Amino acid replacements in an antibody Fv modelled against a Sphingobacterium lipocalin-like protein

The target is a lipocalin-like protein from Sphingobacterium.

Target sequence: MKKTIFNLFVLILTFSMVGCKKDQISDKPISERILGKWTFVSQATETLEPPNPPKVKTKPGETGDYIDFRQDGIIYYVINSSDERQDDYKLNGAEIDIDGGTYTIIELTETSFIMRSIEQEDDITYTTTITLRK

Starting Fv, numbered sequentially along each chain: VH: EVQLVESGGGLVKPGGSLRLSCAASGFLFSFIWMSWVRQTPEKRLEWVATIGSSGDNIYFPDSVQGRFTISRDNAKNSLYLQMNSLRAEDTAVYYCARGIFGIFPDGRDSWGQGTTVTVSS VL: DIVMTQTPLSLSVTPGQPASISCKSSQSLLDRYGDNELNWYLQKPGQSPQLLIYLASDRASGVPDRFSGSGSGTDFTLKISRVEAEDVGVYYCLQLLQLPITFGGGTKVEIK

The two are predicted to dock like this:
């Protein structure tokens, strides 16, 4: 039940402008920008089952928790102060598949990496948001 | 730094209207559920409205249903409360809040400093 | 609507002594996942409310460990193990199990 099959559709509108110059277009591809060791800040799980109020649980990261995205398609991670574990990941555009779950990259800057998974089962929507920071 | 700044409060006669605004900064506003909560002169806290991150999933208590409208403009990081058919019992300090419902990327709630609405003849 | 009742209405405490605040709900706040949907807030003088405790017993980020929440179902308690001057204000509980979400009437804590 926790697997996510929904994608957030990112509409990329390429036109006009605020920034007049092209230095913002020289950004590295997403596959390079996600690499490295990101501090695990939190996991938020939202359950929406109308007419009930939304339910939100936020699990903050513990000191030393991280997700390290390596170039070979493997993440190494410590969450909840566990032993280090690893899983395969696959990047396709703004989507990341990790161990059968699909996440959409919602924000990716030099210091902030937020990804979100949305799963719907019958009338219940489960939204998982993982917040990472460098 | 997370900031929520309310504005638009004032003195209004019964039956009148006001529109409150909340300017948000320091967090990813477009991913966060937002709420309005008010505090009466007797210091009671009352939930007033909640809106989902995309502007859908809107909730009100019966006391304001049909009179108040909540909206947001994610491009401007702004939350609004349109209050119509105001009554004396709507007199309160109105707070804009994140973290009542919705997702907290940084694990914290935040309330603004409030804006005062006084409904009096 | 779920009615939230706080006792006492006010509490005068010697600095360094413990304080205890009760919050009772007219219905169980235990949800289908086994969580008690009950938050505690503190409003210090001249400030807006701030979250102290969520899910009855979990401390919000940055909240000192002298604050603890306990209870289940309909009976909940906030304890301050050693009251300090900065703990003065009005404490509110909030239920999030059922719409409309509802606050308790508040408990004023002051130093004597």
């Amino acid at each position: 039940m926790k697997k996510t099959i929904f994608n957030l559709f990112v509409l990329i509108l390429t036109f006009s402008m605020v920034g007049c110059k092209k230095d913002q277009i020289s950004d590295k591809p997403i596959s390079e920008r996600i690499l490295g060791k990101w501090t695990f800040v939190s996991q938020a799980t939202e359950t929406l089952e109308p007419p009930n109020p939304p339910k939100v649980k936020t699990k903050p990261g513990e000191t030393g928790d991280y997700i390290d995205f390596r170039q070979d398609g493997i993440i190494y991670y410590v969450i909840n102060s566990s032993d280090e574990r690893q899983d395969d990941y696959k990047l396709n555009g703004a989507e990341i598949d990790i161990d059968g779950g699909t996440y959409t990259i919602i924000e990716l800057t030099e210091t902030s990496f937020i990804m979100r998974s949305i799963e719907q089962e019958d009338d219940i929507t489960y939204t998982t948001t993982i917040t990472l920071r460098k | 730094e997370v900031q929520l700044v309310e504005s638009g409060g004032g003195l209004v006669k019964p039956g009148g209207s006001l529109r409150l605004s909340c300017a948000a900064s320091g967090f990813l506003f477009s991913f966060i559920w937002m709420s309005w909560v008010r505090q009466t002169p007797e210091k009671r806290l009352e939930w007033v409205a909640t809106i989902g991150s995309s502007g859908d999933n809107i909730y009100f208590p019966d006391s304001v249903q049909g009179r108040f409208t909540i909206s947001r403009d994610n491009a401007k990081n702004s939350l609004y409360l349109q209050m119509n058919s105001l009554r004396a019992e709507d007199t309160a300090v109105y707070y804009c809040a994140r973290g009542i419902f919705g997702i907290f990327p940084d694990g914290r709630d935040s309330w603004g400093q409030g804006t005062t609405v006084t409904v009096s003849s | 609507d779920i009615v939230m009742t706080q006792t006492p209405l006010s509490l005068s405490v010697t600095p360094g002594q413990p304080a205890s605040i009760s919050c009772k709900s007219s219905q169980s706040l235990l949800d289908r996942y086994g969580d008690n949907e009950l938050n505690w807030y503190l409003q210090k003088p001249g400030q807006s409310p701030q979250l102290l405790i969520y899910l009855a017993s979990d401390r919000a980020s940055g909240v000192p460990d002298r604050f603890s929440g306990s209870g289940s179902g309909t009976d909940f308690t906030l304890k301050i193990s050693r009251v300090e001057a900065e703990d003065v204000g009005v404490y509110y509980c909030l239920q999030l199990l059922q719409l409309p979400i509802t606050f308790g009437g508040g408990t004023k804590v002051e130093i004597k």

All structures and effects on binding described here are computational predictions, not measurements.

The first mutant, light-chain R32K, ranks better than the starting design. Arginine and lysine at this CDR-L1 position both form a salt bridge with E49, in a loop of the target, so the charge pairing survives while the binding pose shifts. The smaller lysine head group may fit this site more easily, although the contacts alone do not explain the gain. This mutant becomes the parent, the best design so far, on which the next is built.

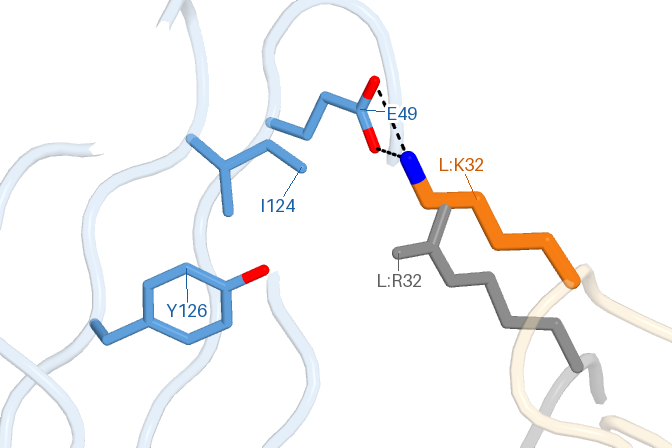
Light-chain R32K with target E49, I124 and Y126; in the close-ups, the old side chain is gray, the new one orange and target residues blue. Dashes in these pictures mark polar contacts in a single prediction; the text follows the consensus of the predictions, so the two can differ.

Heavy-chain G52N, in CDR-H2, is predicted to be harmful. The glycine has no persistent contact with the target, and with asparagine the complex cannot be modelled reliably. The position may lack room for a side chain or need the backbone freedom of glycine, but neither explanation can be checked without a dependable pose. The parent keeps G52.

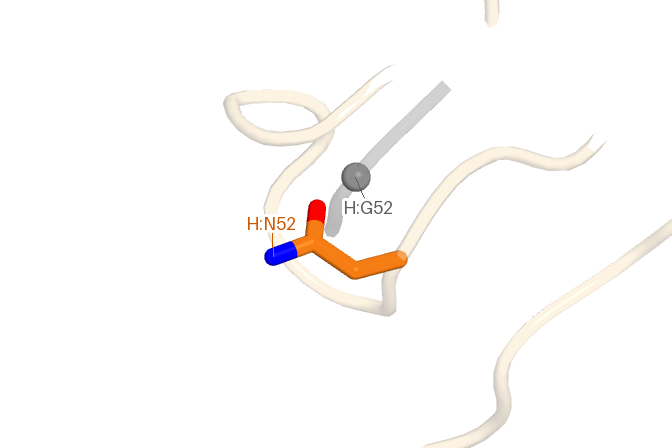
Heavy-chain G52N, with no target residue near enough to be shown.

With light-chain L97A+L99W, both in CDR-L3, computed binding goes up. L97 only grazes target N52 and P53, and alanine retains a faint contact with P53. At light-chain position 99, leucine rests against target P53, whereas tryptophan lies against both P53 and P54 and hydrogen-bonds to the backbone of P51. An indole suits such a proline-rich loop, offering a flat face to the rings and an NH to a backbone carbonyl. The pose also shifts, and heavy-chain F31 gains contact with target R116. Tryptophan is the more plausible contributor, but the replacements are not tested separately. Both are carried forward.

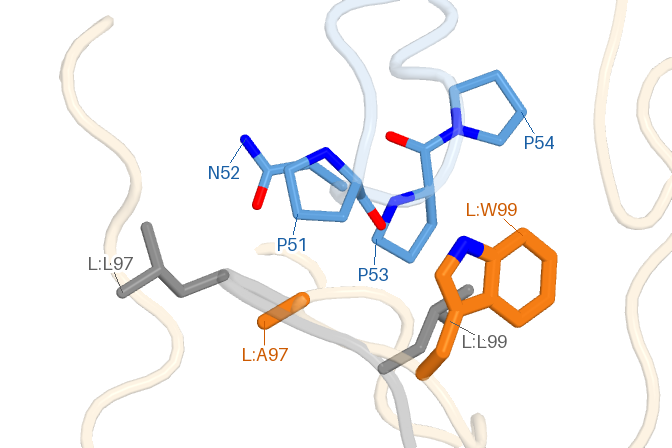
Light-chain L97A+L99W with target P51, N52, P53 and P54.

Light-chain Y33T is expected to reduce affinity. In the parent, this CDR-L1 tyrosine lies against T47 and K55, both in strands of the target. Threonine forms a hydrogen bond to K55 but gives up that packing, and the new bond apparently does not make up for the lost aromatic surface. The tyrosine stays.

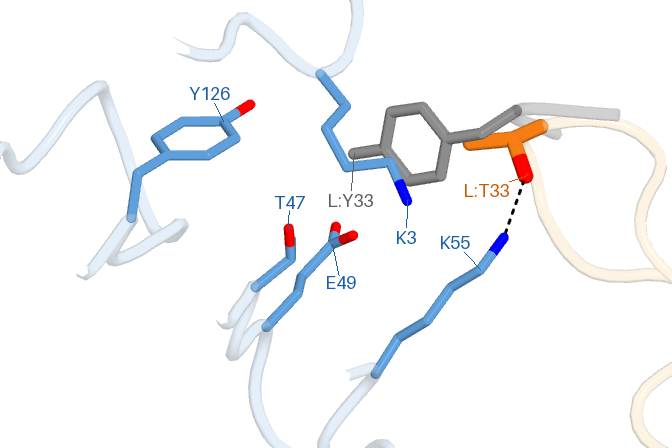
Light-chain Y33T with nearby target residues, including T47, E49, K55 and Y126.

The mutant heavy-chain P105W + light-chain I101L ranks better than the parent. In CDR-H3, the proline makes only slight contact with target S42, while tryptophan makes a backbone hydrogen bond to S42 and leans on target T129. In CDR-L3, leucine turns a marginal contact with target P53 into nonpolar packing. As the pose moves, heavy-chain L28 meets target I106, light-chain Y33 leaves target K55, and light-chain E37 exchanges its salt bridge with K55 for packing against it. Closer fit at either replaced site could account for the gain. This mutant is the new parent.

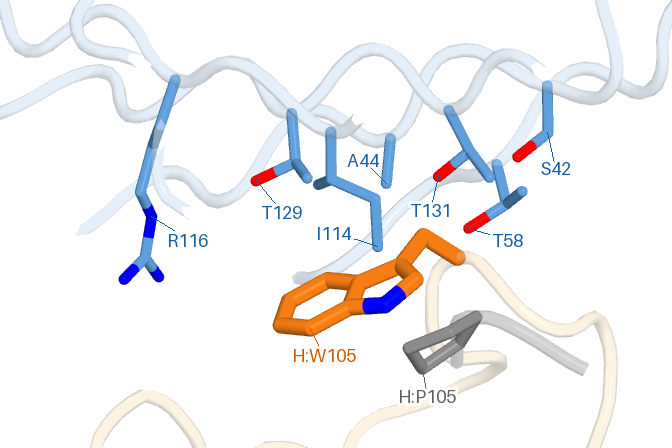
Heavy-chain P105W with surrounding target residues, including S42, T129 and T131.

Computed binding goes down sharply with heavy-chain L28T+R108K. L28, in CDR-H1, sits against the target strand residues I106 and E107, but the shorter, more polar threonine only brushes E107, and the pose changes. Neither arginine nor lysine at position 108 of CDR-H3 contacts the target consistently. The lost hydrophobic contact is the more visible explanation, although an indirect effect of R108K on its loop cannot be excluded. Neither replacement is kept.

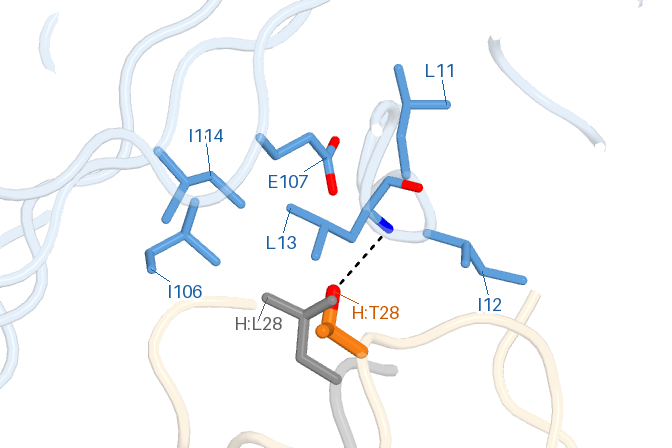
Heavy-chain L28T with nearby target residues, including I106, E107 and I114.

Light-chain D31N is expected to reduce affinity greatly. The CDR-L1 aspartate forms a salt bridge with target K55. Asparagine is almost the same size and still touches the lysine, but it is neutral and the salt bridge disappears. A new contact between heavy-chain W33 and target E46 does not compensate. Because so little else distinguishes the two side chains, the result points to the negative charge as the important feature. The parent is unchanged.

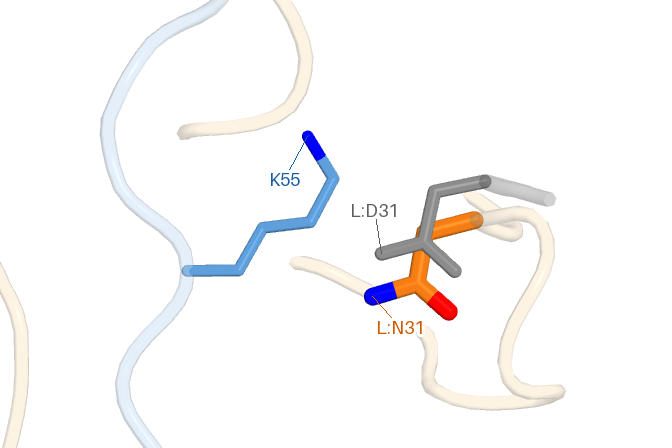
Light-chain D31N with target K55.

Heavy-chain L28I + light-chain D31N ranks far worse than the parent. Isoleucine, branched closer to the backbone, loses the leucine's packing on target I106 and E107 and only skims E107 and I114. The asparagine again lies against target K55 without a salt bridge. Since D31N alone produces a large predicted loss, this mutant says little about the cost of L28I. Both replacements are dropped.

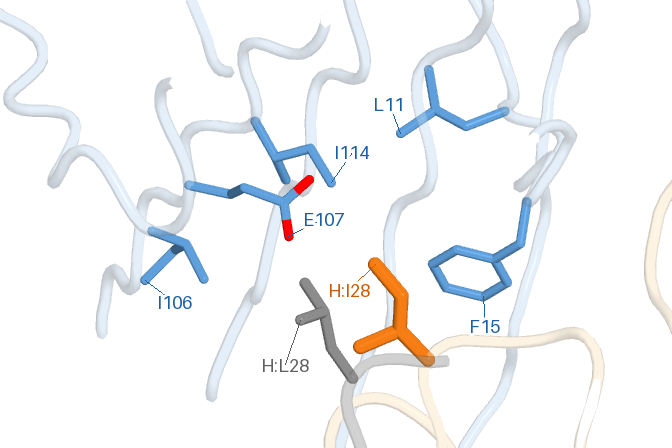
Heavy-chain L28I with nearby target residues, including I106, E107 and I114.

Heavy-chain W105S + light-chain E37L is predicted to be helpful. Serine gives up the tryptophan's contacts with target S42 and T129 and settles against target T131. Meanwhile, heavy-chain F104 gains packing on target A44, and heavy-chain W33 on target E46. In CDR-L1, E37 already rests against target K55 without a salt bridge, and leucine preserves this contact. A nonpolar side chain may better suit the lysine's aliphatic stem, and a small residue may let CDR-H3 sit closer, but the two effects cannot be separated. Both replacements enter the parent.

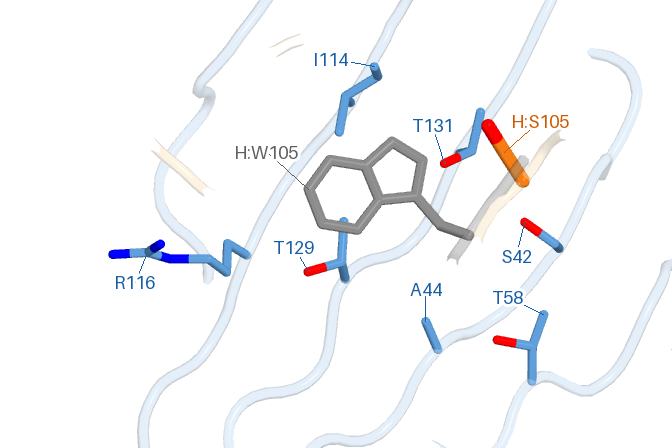
Heavy-chain W105S with surrounding target residues, including S42, A44, T129 and T131.

For heavy-chain W33H+G102E, computed binding goes down steeply. W33, in CDR-H1, hydrogen-bonds to target E46 and covers E46, L48 and P54, whereas the smaller histidine reaches only P54. In CDR-H3, glutamate contacts target V56 more fully than glycine does, but it places a negative charge near target E46. Heavy-chain L28 also loses target I106 and E107, and heavy-chain F104 loses target A44. Reduced aromatic coverage and charge repulsion are both plausible causes. The parent retains W33 and G102.

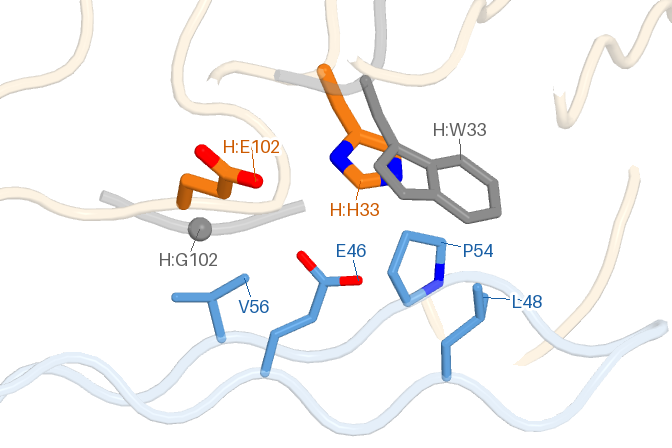
Heavy-chain W33H+G102E with target E46, L48, P54 and V56.

Heavy-chain N57D + light-chain L96I is predicted to be harmless, with no clear benefit. Before and after replacement, the CDR-H2 residue only grazes target L48 and the CDR-L3 residue only grazes target P53. Heavy-chain W33 loses its packing on target E46 without an evident penalty. These peripheral positions seem to tolerate this pair of modest changes, and the parent stays as it is.

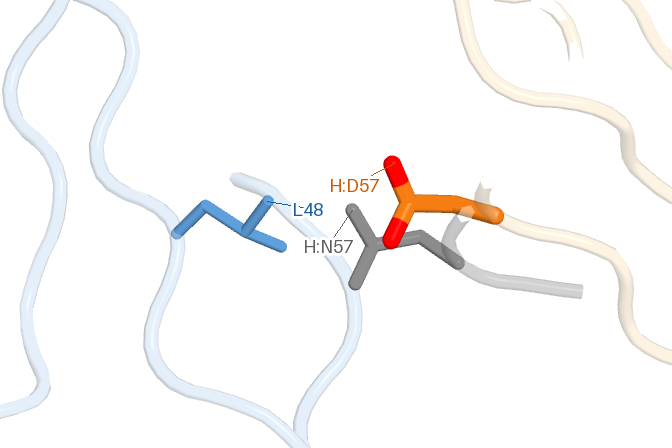
Heavy-chain N57D with target L48.

Heavy-chain F104G ranks about level with the parent. The CDR-H3 phenylalanine lies against target A44 and V56, while glycine makes only a faint contact with target T58. The neighboring heavy-chain I103 now packs against T58, which may offset the missing ring. A side chain with visible contacts can therefore be dispensable in the model. With no gain, the replacement is not adopted.

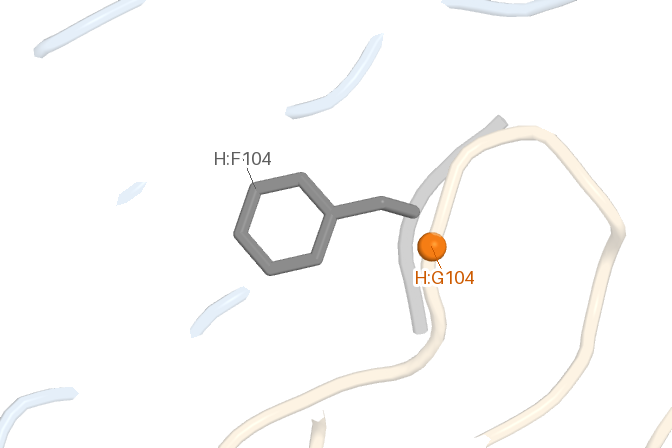
Heavy-chain F104G, with the old binder superimposed on the new pose and no target residue near enough to be shown.

The mutant heavy-chain F101Y + light-chain D31Q is predicted to be strongly harmful. In the parent, F101 of CDR-H3 rests on target P53 and P54 and forms a main-chain hydrogen bond with target V56, while D31 pairs with target K55. The mutant yields no reliable pose, so its contacts are unknown. Glutamine removes the same charge as asparagine does, which could explain much of the loss and leaves the effect of the tyrosine hydroxyl unresolved. Neither replacement is carried forward.

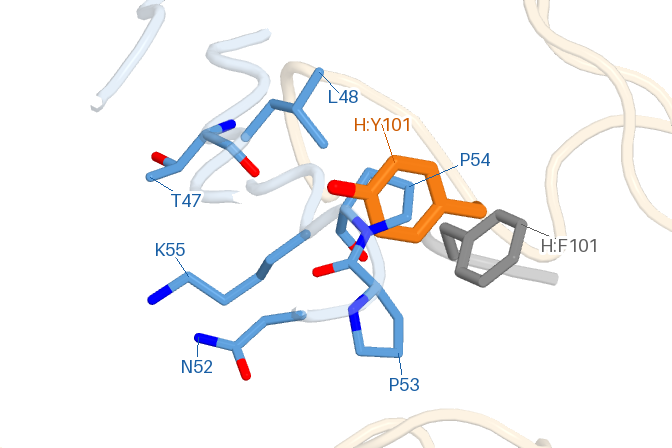
Heavy-chain F101Y, superimposed on the parent's pose, with target residues including L48, P53, P54 and K55.

Light-chain K32R+W99L, which restores two starting residues, is expected to reduce affinity substantially. Arginine maintains the salt bridge with target E49. Leucine, however, contacts only target P53, giving up the tryptophan's hydrogen bond to the P51 backbone and its packing on N52 and P54. Heavy-chain Y59 gains contact with target P54, but heavy-chain L28 loses target I106 and heavy-chain F104 loses target A44 and V56. The result supports a role for the indole, although the first mutant suggests that the return to arginine also carries a cost. The parent is retained.

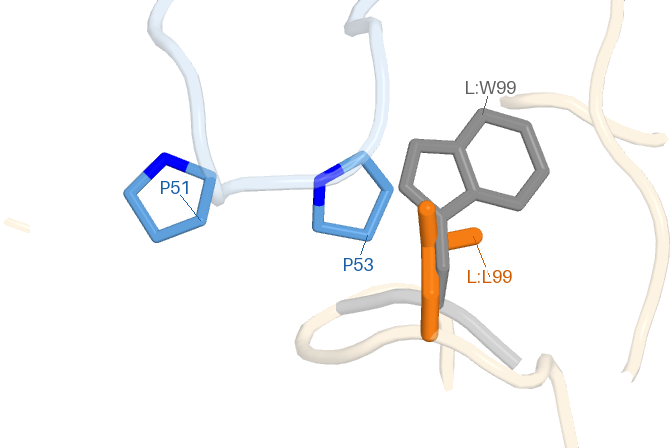
Light-chain W99L, with the old binder superimposed on the new pose, near target P51 and P53.

The best design overall is thus the parent established by heavy-chain W105S + light-chain E37L. Relative to the start, it carries heavy-chain P105S and light-chain R32K+E37L+L97A+L99W+I101L. It ranks far better than the starting design, and its interface is modelled with confidence.

Final Fv: VH: EVQLVESGGGLVKPGGSLRLSCAASGFLFSFIWMSWVRQTPEKRLEWVATIGSSGDNIYFPDSVQGRFTISRDNAKNSLYLQMNSLRAEDTAVYYCARGIFGIFSDGRDSWGQGTTVTVSS VL: DIVMTQTPLSLSVTPGQPASISCKSSQSLLDKYGDNLLNWYLQKPGQSPQLLIYLASDRASGVPDRFSGSGSGTDFTLKISRVEAEDVGVYYCLQLAQWPLTFGGGTKVEIK

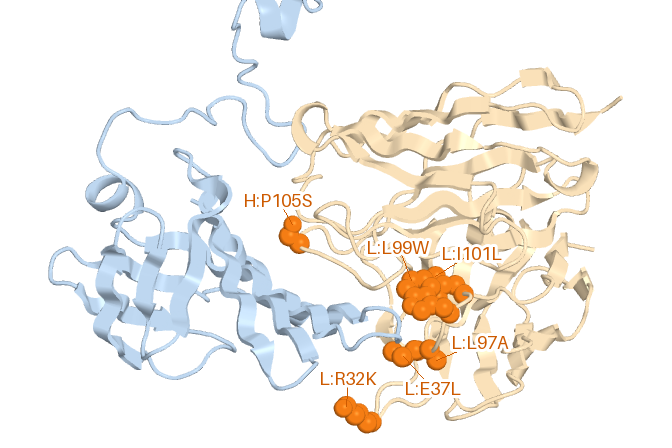
The whole final complex, with the target in pale blue, the binder in pale orange and side chains that differ from the start as orange spheres.

The predictions favor a binder that surrounds the target's P51–P54 loop with aromatic and aliphatic side chains and matches the charges beside it. Light-chain W99, light-chain L101 and heavy-chain F101 cover that loop, and heavy-chain W33 spans target E46, L48 and P54. Target K55 is best served by an acidic residue at light-chain position 31, supported by light-chain D35, which pairs with both K55 and K57, and by nonpolar contact from light-chain L37 and L55. Target E49 pairs with a basic residue at light-chain position 32, preferably lysine. Tyrosine is favored over threonine at light-chain position 33, where it finally contacts target T47 and Y126, and heavy-chain L28 and F31 supply hydrophobic contact around target I106.

The clearest change to avoid is neutralizing light-chain D31, and the predictions also disfavor shrinking light-chain Y33 or placing asparagine at heavy-chain G52. Evidence from combined replacements further cautions against smaller residues at heavy-chain W33, heavy-chain L28 and light-chain W99, and against an acidic residue near target E46. Bulk appears unnecessary at heavy-chain positions 104 and 105.